# Substitutions in a minibinder against a bacterial DUF6471 domain-containing protein

The target was a DUF6471 domain-containing protein from Bacteria.

Target sequence: MKTKARQFIKSELAKQDINYVKLSKLMIDKGYNENPDTIRTKIHRGSFSFAFLLEVCDSLNINIVCLEKL

Starting minibinder: QVSISVRPLRRFVRRNPRAFDRLFRRRGLRAALRVVAEVRPRAIERARRRRRPGRPEDPMIDEVLAAIELLEELE

Predicted starting complex, target first:
């Protein structure tokens, strides 16, 4: 659900001490066109796609997800 | 513990983002990761059986076609 996926992203950002400005920079460096305001809106509303979630994982160097922790 | 490698899934999902996003929205993150992990190996194997010697782009096209077929089976 949106709530669990949203919390997953927020938790990983907190763990790595990354705000939306820094996430935007990391995503742009990987070739994803995402500004901080768009990232904030998508995460706040839970309106992001599965592809966006995987792009965030790529940008944060998250390679493995434990299903039991979700 | 069930752990899913997400790095290879990103490129696979990008080949048919609407179908995978529909799955994600209907079933949530945990279920979507589990289902996509199962579909990806089957799509690769199906594409291998169709692959002809030649251009590198052929494997990507065959994988996308196989993924569409497998997602239709899930829906």
């Amino acid at each position: 659900m949106k709530t669990k996926a949203r919390q997953f992203i927020k938790s990983e950002l907190a763990k790595q001490d990354i705000n939306y400005v820094k996430l935007s920079k990391l995503m742009i460096d990987k070739g994803y066109n995402e500004n901080p305001d768009t990232i904030r809106t998508k995460i706040h509303r839970g309106s992001f796609s599965f592809a966006f979630l995987l792009e965030v994982c790529d940008s944060l160097n998250i390679n493995i997800v434990c299903l039991e922790k979700l | 513990q069930v752990s899913i490698s997400v790095r290879p899934l990103r490129r696979f999902v990008r080949r048919n983002p609407r179908a995978f996003d529909r799955l994600f929205r209907r079933r949530g993150l945990r279920a979507a990761l589990r289902v996509v992990a199962e579909v990806r190996p089957r799509a690769i194997e199906r594409a291998r059986r169709r692959r002809r010697p030649g251009r590198p782009e052929d494997p990507m096209i065959d994988e996308v076609l196989a993924a569409i077929e497998l997602l239709e089976e899930l829906e």

All structures and binding outcomes here were computed, and none was measured.

## Step 1: Leu9Asp

Binder substitution Leu9Asp was predicted to underperform the baseline, the best design so far and at this point the starting one. Leu9, in the binder's first helix, had only grazed target Leu54, yet the variant could not be placed reliably. A carboxylate may have been costly beside that nonpolar side chain.

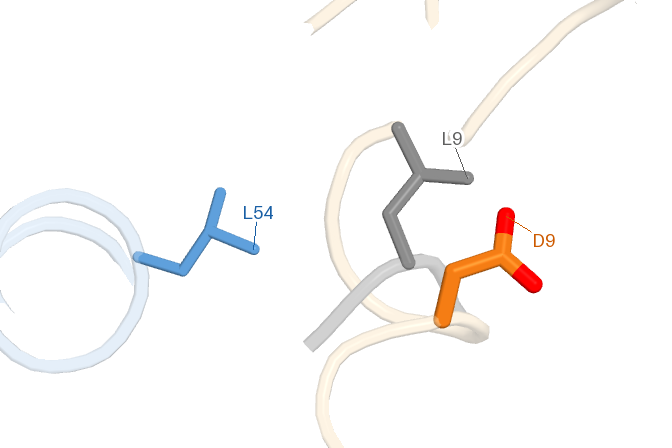
Leu9Asp beside target Leu54, with the old side chain gray, the new one orange and target residues blue. Only one of the repeated predictions is pictured each time, with dashes for its possible hydrogen bonds; the discussion ignores those that don't recur across predictions.

## Step 2: Ile4Val + Phe24Leu

The Ile4Val + Phe24Leu variant was expected to bind far more weakly than the baseline. Binder Ile4, on a short strand, had formed a backbone hydrogen bond with target Val65 and rested against Leu67. Binder Phe24, in the second helix, had lain against target Ala5, Phe48, Ser49 and Phe50. No dependable complex emerged, perhaps because smaller side chains left these surfaces underfilled.

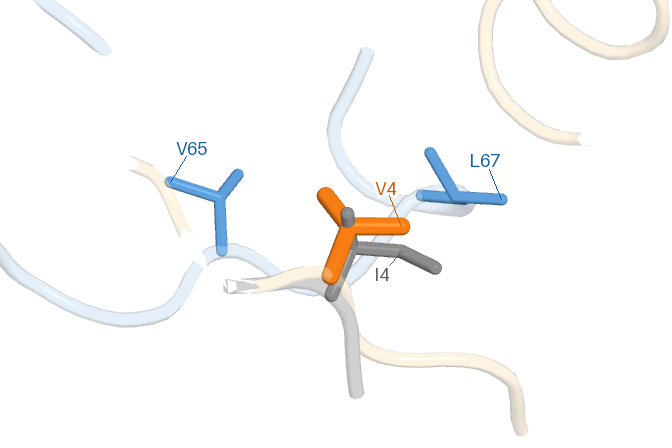
Ile4Val with target Val65 and Leu67.

## Step 3: Phe20Leu + Leu33Ala

Phe20Leu + Leu33Ala sharply reduced predicted binding and left the binder's placement uncertain. Binder Phe20, in the second helix, had just brushed target Phe50, whereas Leu33, in the third, had covered target Phe50, Val65 and Leu67. Alanine's lone methyl group probably could not fill that hydrophobic patch, though neither substitution was tested alone.

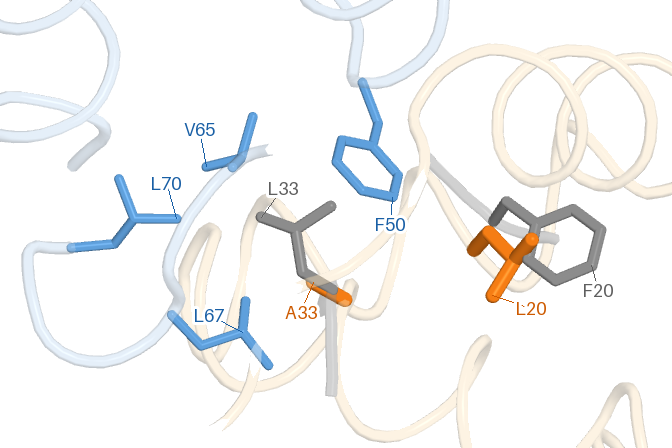
Leu33Ala and Phe20Leu with target Phe50, Val65, Leu67 and Leu70.

## Step 4: Ser3Glu

Introduced into the baseline, Ser3Glu tightened modelled binding and was carried forward. On the binder's strand, serine had scarcely reached target Ile64, Val65 and Cys66, while glutamate settled against Ile64. No salt bridge appeared, so the gain plausibly came from the longer side chain's methylene groups rather than its charge.

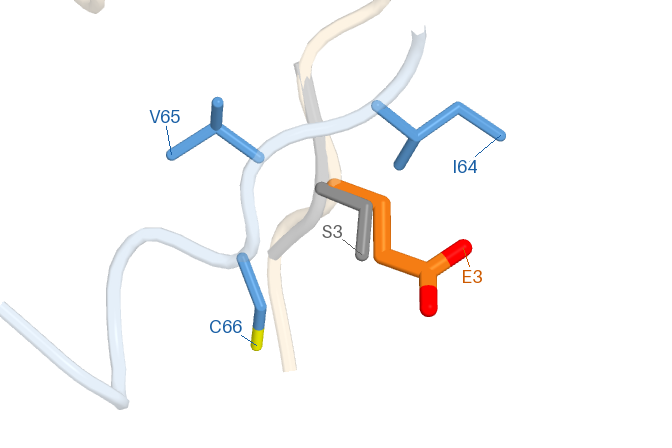
Ser3Glu with target Ile64, Val65 and Cys66.

## Step 5: Glu3Arg + Arg10Tyr

Glu3Arg + Arg10Tyr seemed to hurt predicted binding. Binder Arg3 kept the contact with target Ile64. In the first helix, Arg10 had made a hydrogen bond to target Tyr32 and a salt bridge with Asp58. Tyrosine gave up both, although it still lay against target Tyr32 and Leu54 and hydrogen-bonded to Glu55. Binder Val6 and Leu33 also lost touch with target Val65. The local changes pointed toward position 10, without isolating it.

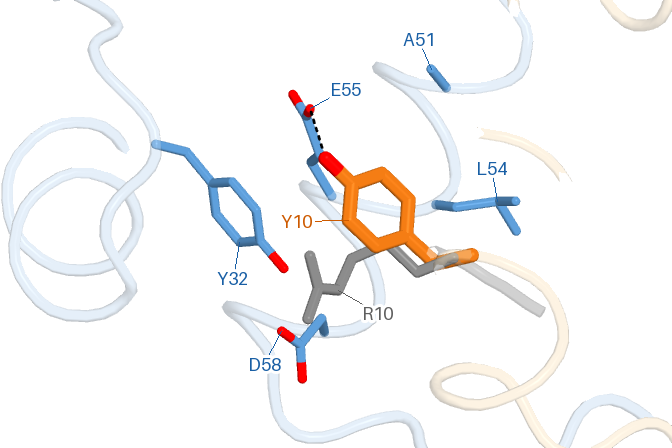
Arg10Tyr with target Tyr32, Ala51, Leu54, Glu55 and Asp58.

## Step 6: Gln1Asn + Arg30Leu

The pair Gln1Asn + Arg30Leu fell far short of the baseline in the prediction. Gln1, at the binder's N-terminus, had touched target Cys66 and Glu68, with a backbone hydrogen bond to the latter. Binder Arg30, in the third helix, had lain along target Leu67 and Leu70. Both replacements were shorter, but with no trustworthy structure, lost reach remained a guess.

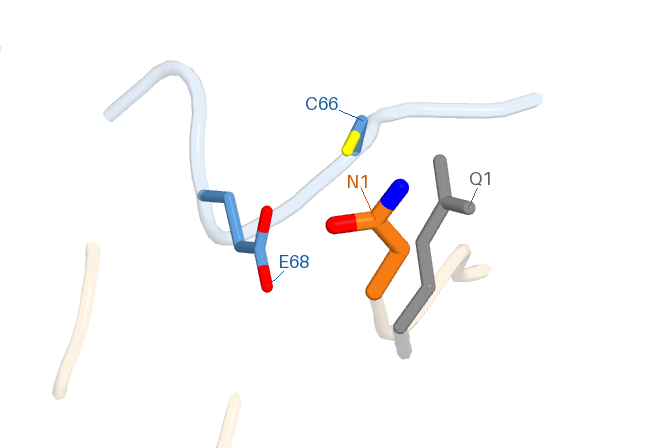
Gln1Asn with target Cys66 and Glu68.

## Step 7: Val13Ile + Arg30Ile

Much weaker binding was expected of Val13Ile + Arg30Ile, which found no settled arrangement on the target. Binder Val13, in the first helix, had fitted against target Phe50, Ala51 and Leu54, where an extra carbon may have caused crowding. At binder position 30, a second branched hydrophobic residue had now accompanied a large drop, suggesting that greasiness alone could not replace arginine beside target Leu67 and Leu70.

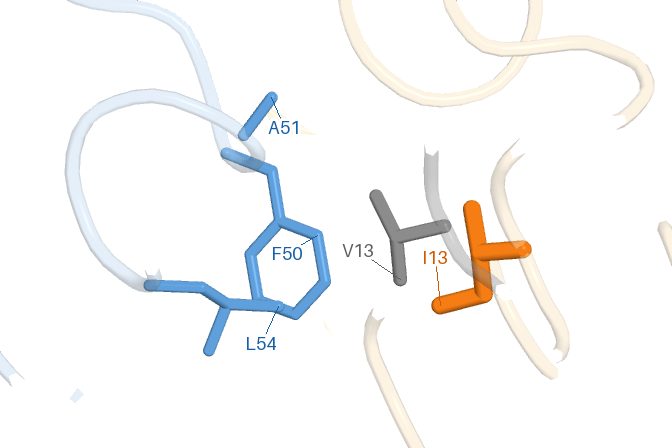
Val13Ile with target Phe50, Ala51 and Leu54.

## Step 8: Ile4Val + Arg10Leu

Ile4Val + Arg10Leu reduced computed binding. Binder Val4 retained the backbone bond to target Val65 and the contact with Leu67, which hinted that Phe24Leu had contributed to the larger loss in step 2. Binder Leu10 stayed against target Tyr32, Leu54 and Glu55 but could neither hydrogen-bond to Tyr32 nor pair with Asp58. As in step 5, binder Val6 and Leu33 lost target Val65. Arginine's polar tip probably helped seat the helix.

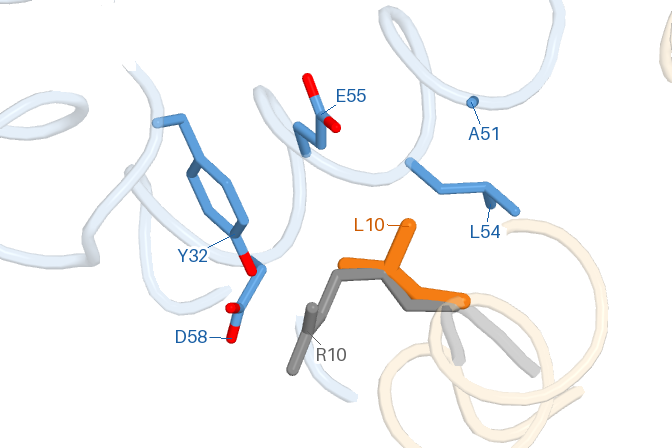
Arg10Leu with target Tyr32, Ala51, Leu54, Glu55 and Asp58.

## Step 9: Ile4Gln

Placed in the baseline, Ile4Gln greatly loosened predicted binding, and no reliable complex formed. Glutamine had the same backbone groups to offer target Val65, so the side chain was the likely cause. It brought a polar amide beside target Leu67 and lacked the beta branching that favors a strand.

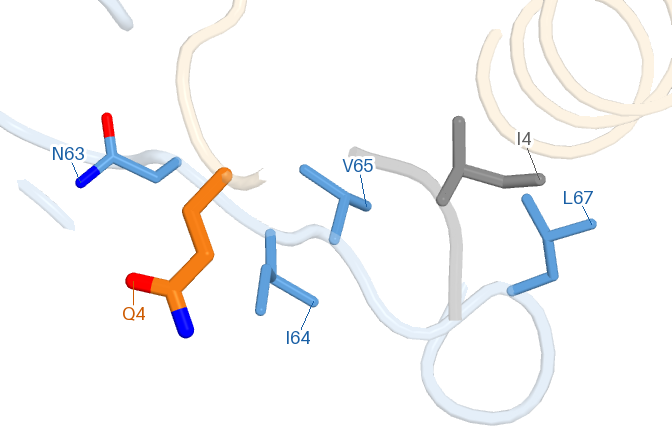
Ile4Gln laid onto the earlier design's pose, with target Asn63, Ile64, Val65 and Leu67.

## Step 10: Gln1Arg + Val2Met

Gln1Arg + Val2Met looked binding-neutral in the prediction, and the baseline was kept. Binder Arg1 only skimmed target Glu68, giving up glutamine's closer contacts there and at Cys66. Binder Met2 preserved valine's backbone bond and packing with target Leu67. The terminal loop appeared tolerant of side-chain changes.

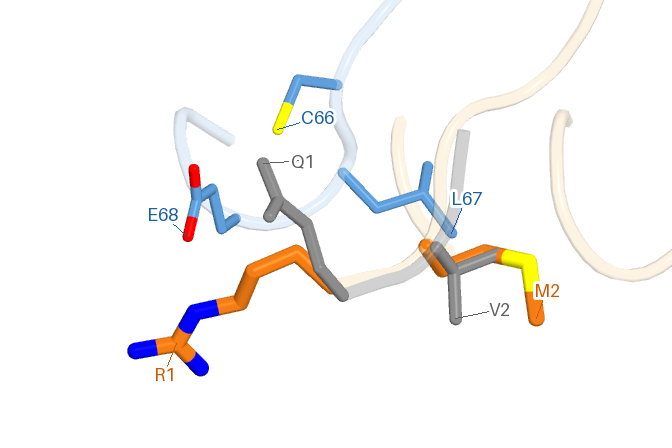
Val2Met and Gln1Arg with target Cys66, Leu67 and Glu68.

## Step 11: Ala19Leu + Arg25Glu

The pair Ala19Leu + Arg25Glu was predicted to outperform the baseline, and both substitutions were carried forward. In the binder's second helix, position 19 made no lasting target contact before or after. Arg25 had hydrogen-bonded to the backbone of target Ser47, but in the starting design it had also sat near the positive charge of target Lys2. Glu25 formed a salt bridge with that lysine, and binder Phe24 gained contact with it too. Charge complementarity was the likelier explanation, although Leu19 might have stabilized the helix.

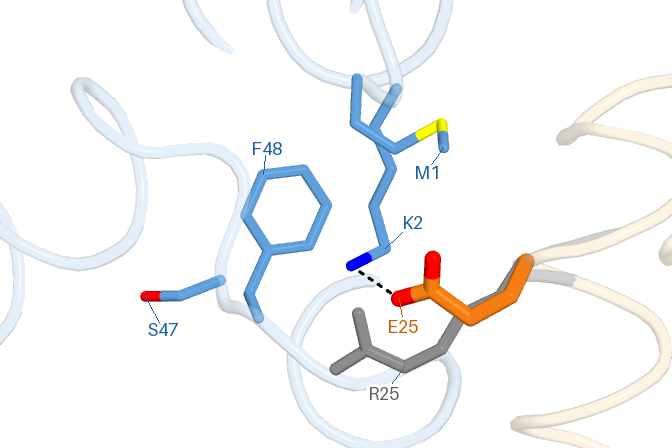
Arg25Glu with target Met1, Lys2, Ser47 and Phe48.

## Step 12: Arg30Glu + Leu33Ile

The Arg30Glu + Leu33Ile variant was expected to bind much less well than the new baseline. Binder Glu30 still touched target Leu67 but lost arginine's hydrogen bond to its backbone and the contact with Leu70. Binder Ile33 kept target Phe50 and Val65 but no longer reached Leu67, and binder Leu29 lost target Leu70. Together the substitutions seemed to weaken the third helix's hold on these leucines.

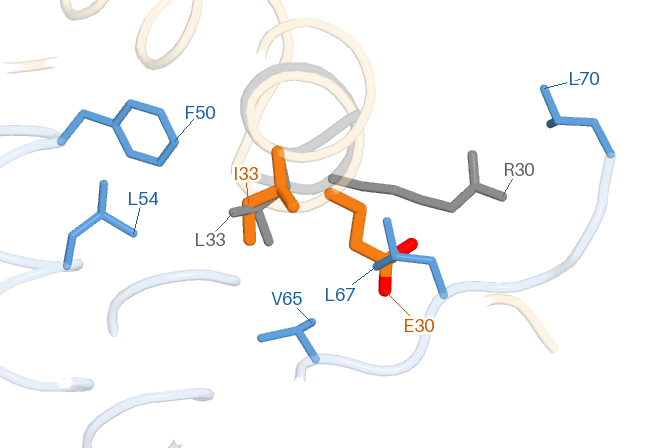
Leu33Ile and Arg30Glu with target Phe50, Leu54, Val65, Leu67 and Leu70.

## Step 13: Val2Asn

Val2Asn left predicted binding about where it was and was not adopted. Binder Asn2 lost valine's packing against target Leu67 while keeping the backbone hydrogen bond. Taken with the methionine in step 10, this suggested that position 2 contributed chiefly through its main chain.

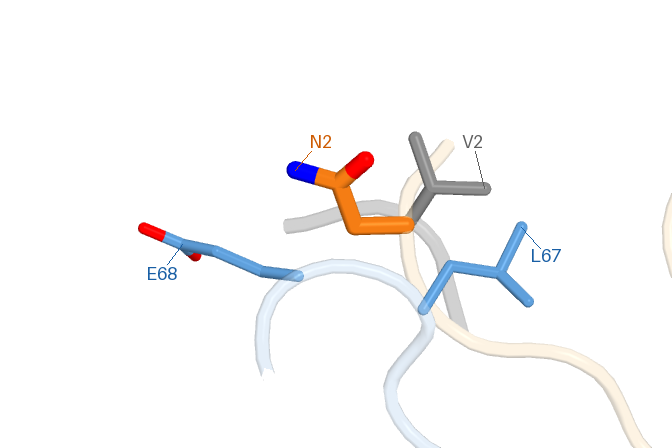
Val2Asn with target Leu67 and Glu68.

## Step 14: Phe24Tyr + Leu29Pro

Built into the baseline, Phe24Tyr + Leu29Pro severely weakened modelled binding, leaving no credible docked structure. Binder Leu29, in the third helix, had nestled among target Ala5, Phe8, Leu53 and Leu70. Proline could have disturbed both that packing and the helix, while tyrosine added a hydroxyl where binder Phe24 had met target Ala5 and Phe50. Either might have been responsible.

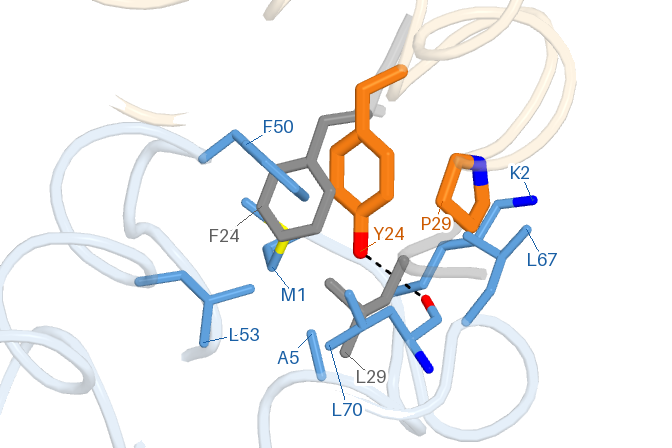
Phe24Tyr and Leu29Pro with target Met1, Lys2, Ala5, Phe50, Leu53, Leu67 and Leu70.

## Step 15: Glu3Thr + Val13Ile

Glu3Thr + Val13Ile appeared to hurt predicted binding badly. Binder Thr3 made only glancing contact with target Asn63 and Ile64, and binder Ile13 lost target Phe50. The strand pairing also slipped by two residues: binder Val2 bonded to target Val65 instead of Leu67, and binder Ile4 to target Asn63 instead of Val65. Which substitution drove the shift was unclear, but Val13Ile had now featured in two large losses.

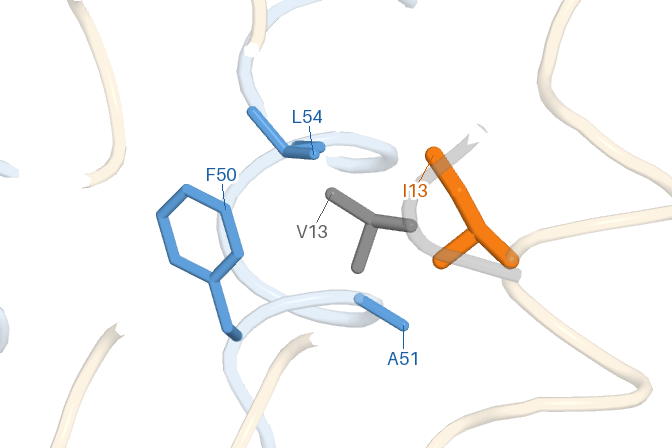
Val13Ile with target Phe50, Ala51 and Leu54.

## Step 16: Asp21Val + Leu33Trp

The pair Asp21Val + Leu33Trp stood far below the baseline in predicted binding, with no dependable placement. Binder Asp21, in the second helix, had touched target Ser49 and hydrogen-bonded to the backbone of Phe50, a bond valine's side chain could not make. Tryptophan may also have been too bulky for binder Leu33's site among target Phe50, Val65 and Leu67.

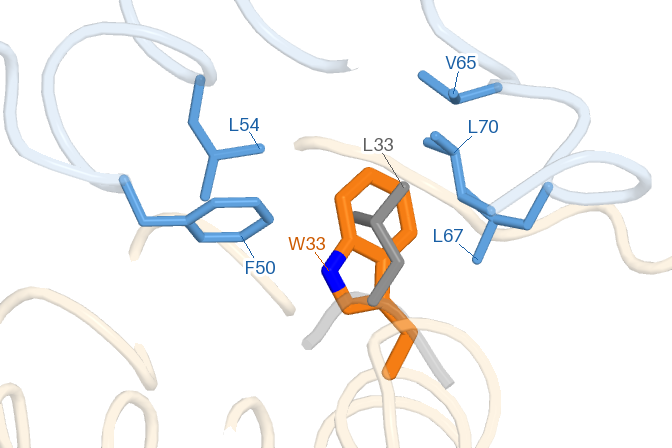
Leu33Trp with target Phe50, Leu54, Val65, Leu67 and Leu70.

## Step 17: Ile4Thr + Val6Asp

Far weaker binding was expected of Ile4Thr + Val6Asp, and the complex was left unresolved. Binder Val6, in the loop after the strand, had shared a backbone bond with target Asn63 and leaned on Val65. Both substitutions put polar groups on a hydrophobic surface. Threonine kept beta branching, but like glutamine at binder position 4, it probably suited target Leu67 poorly.

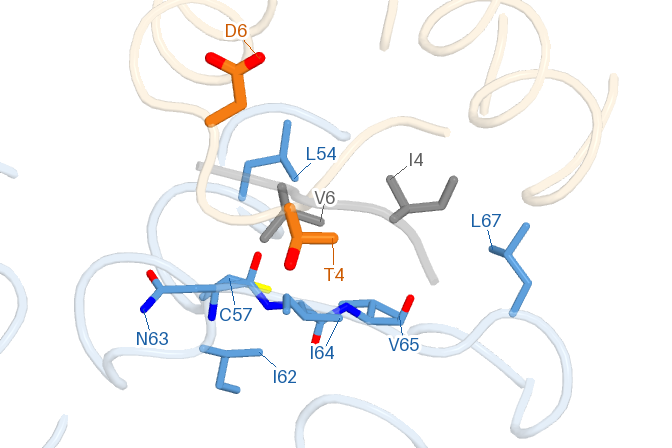
Ile4Thr and Val6Asp laid onto the earlier design's pose, with target Leu54, Cys57, Ile62, Asn63, Ile64, Val65 and Leu67.

## Step 18: Glu25Asp + Leu33Ile

Glu25Asp + Leu33Ile cut computed binding steeply and gave no convincing pose. Binder Asp25 kept the negative charge but may have been too short to reach target Lys2. Binder Ile33 had already missed target Leu67 in step 12. Alanine, isoleucine and tryptophan at position 33 had all accompanied large losses, suggesting a need for leucine's shape, though each came with another substitution.

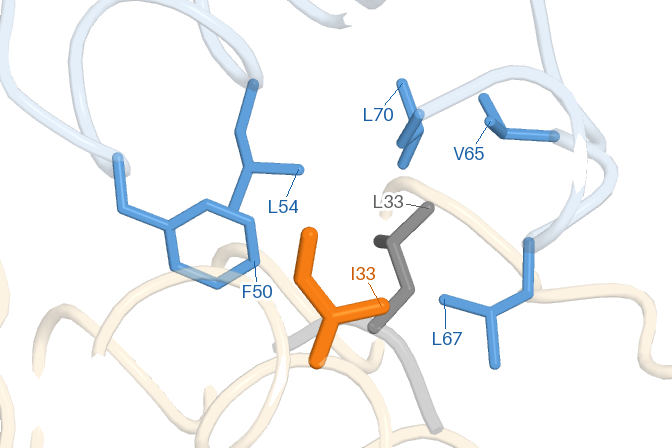
Leu33Ile with target Phe50, Leu54, Val65, Leu67 and Leu70.

## Step 19: Glu3Arg + Arg34Phe

Added to the baseline, Glu3Arg + Arg34Phe tightened predicted binding, and both were kept. Binder Arg3 lay against target Cys66 as well as Ile64. In the binder's third helix, Phe34 touched target Leu67 as arginine had, but with a nonpolar ring plausibly better suited to leucine. Credit could not be divided, though the result cast further suspicion on Arg10Tyr in step 5. Binder Arg10 lost its salt bridge with target Asp58, so that pairing seemed dispensable.

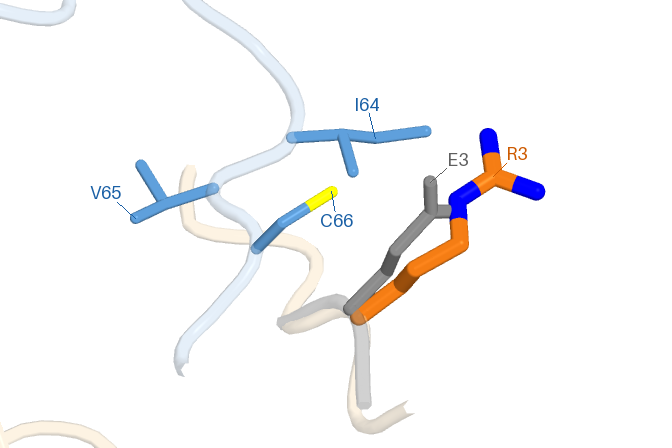
Glu3Arg with target Ile64, Val65 and Cys66.

## What the predictions favored for this target

The best design came from step 19. It carried Ser3Arg + Ala19Leu + Arg25Glu + Arg34Phe relative to the start, had a confidently modelled interface and was predicted to bind far better.

Final minibinder: QVRISVRPLRRFVRRNPRLFDRLFERRGLRAALFVVAEVRPRAIERARRRRRPGRPEDPMIDEVLAAIELLEELE

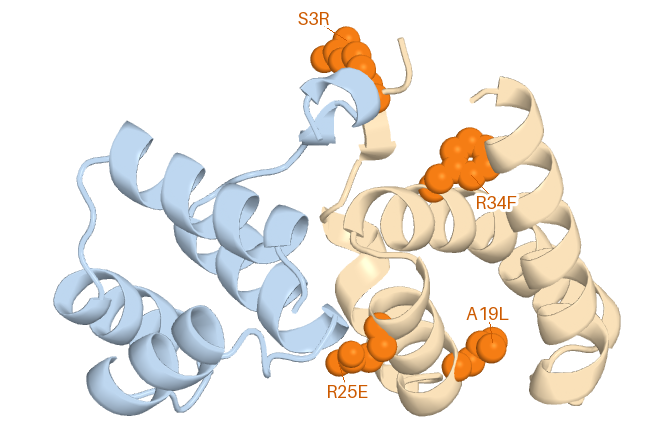
The whole final complex, with the target pale blue, the binder pale orange and side chains that differ from the start as orange spheres.

The predictions favored backbone pairing of binder positions 2, 4 and 6 with target Leu67, Val65 and Asn63. Position 4 needed a hydrophobic side chain, preferably isoleucine. Position 3 did best with a long one, of either charge, lying across target Ile64, while positions 1 and 2 tolerated change.

Beside this strand, they favored closely fitted nonpolar residues: binder Val13, Phe24, Leu33, Ala32 and Val36 around target Phe50, Leu29 against target Phe8 and Leu53, and Phe34 against target Leu67. The preferred polar partners were binder Arg10 for target Tyr32, Asp21 for the target's Phe50 backbone, Glu25 for target Lys2, and Arg30 for the target's Leu67 backbone.

The changes to avoid were polar or charged residues at binder positions 4, 6 and 9, altered size or branching at 13, 24 and 33, proline at 29, and replacement of Arg10, Asp21 or Arg30. Most of these were tried only in pairs, so the clearest individual cases were the predicted losses from Leu9Asp and Ile4Gln.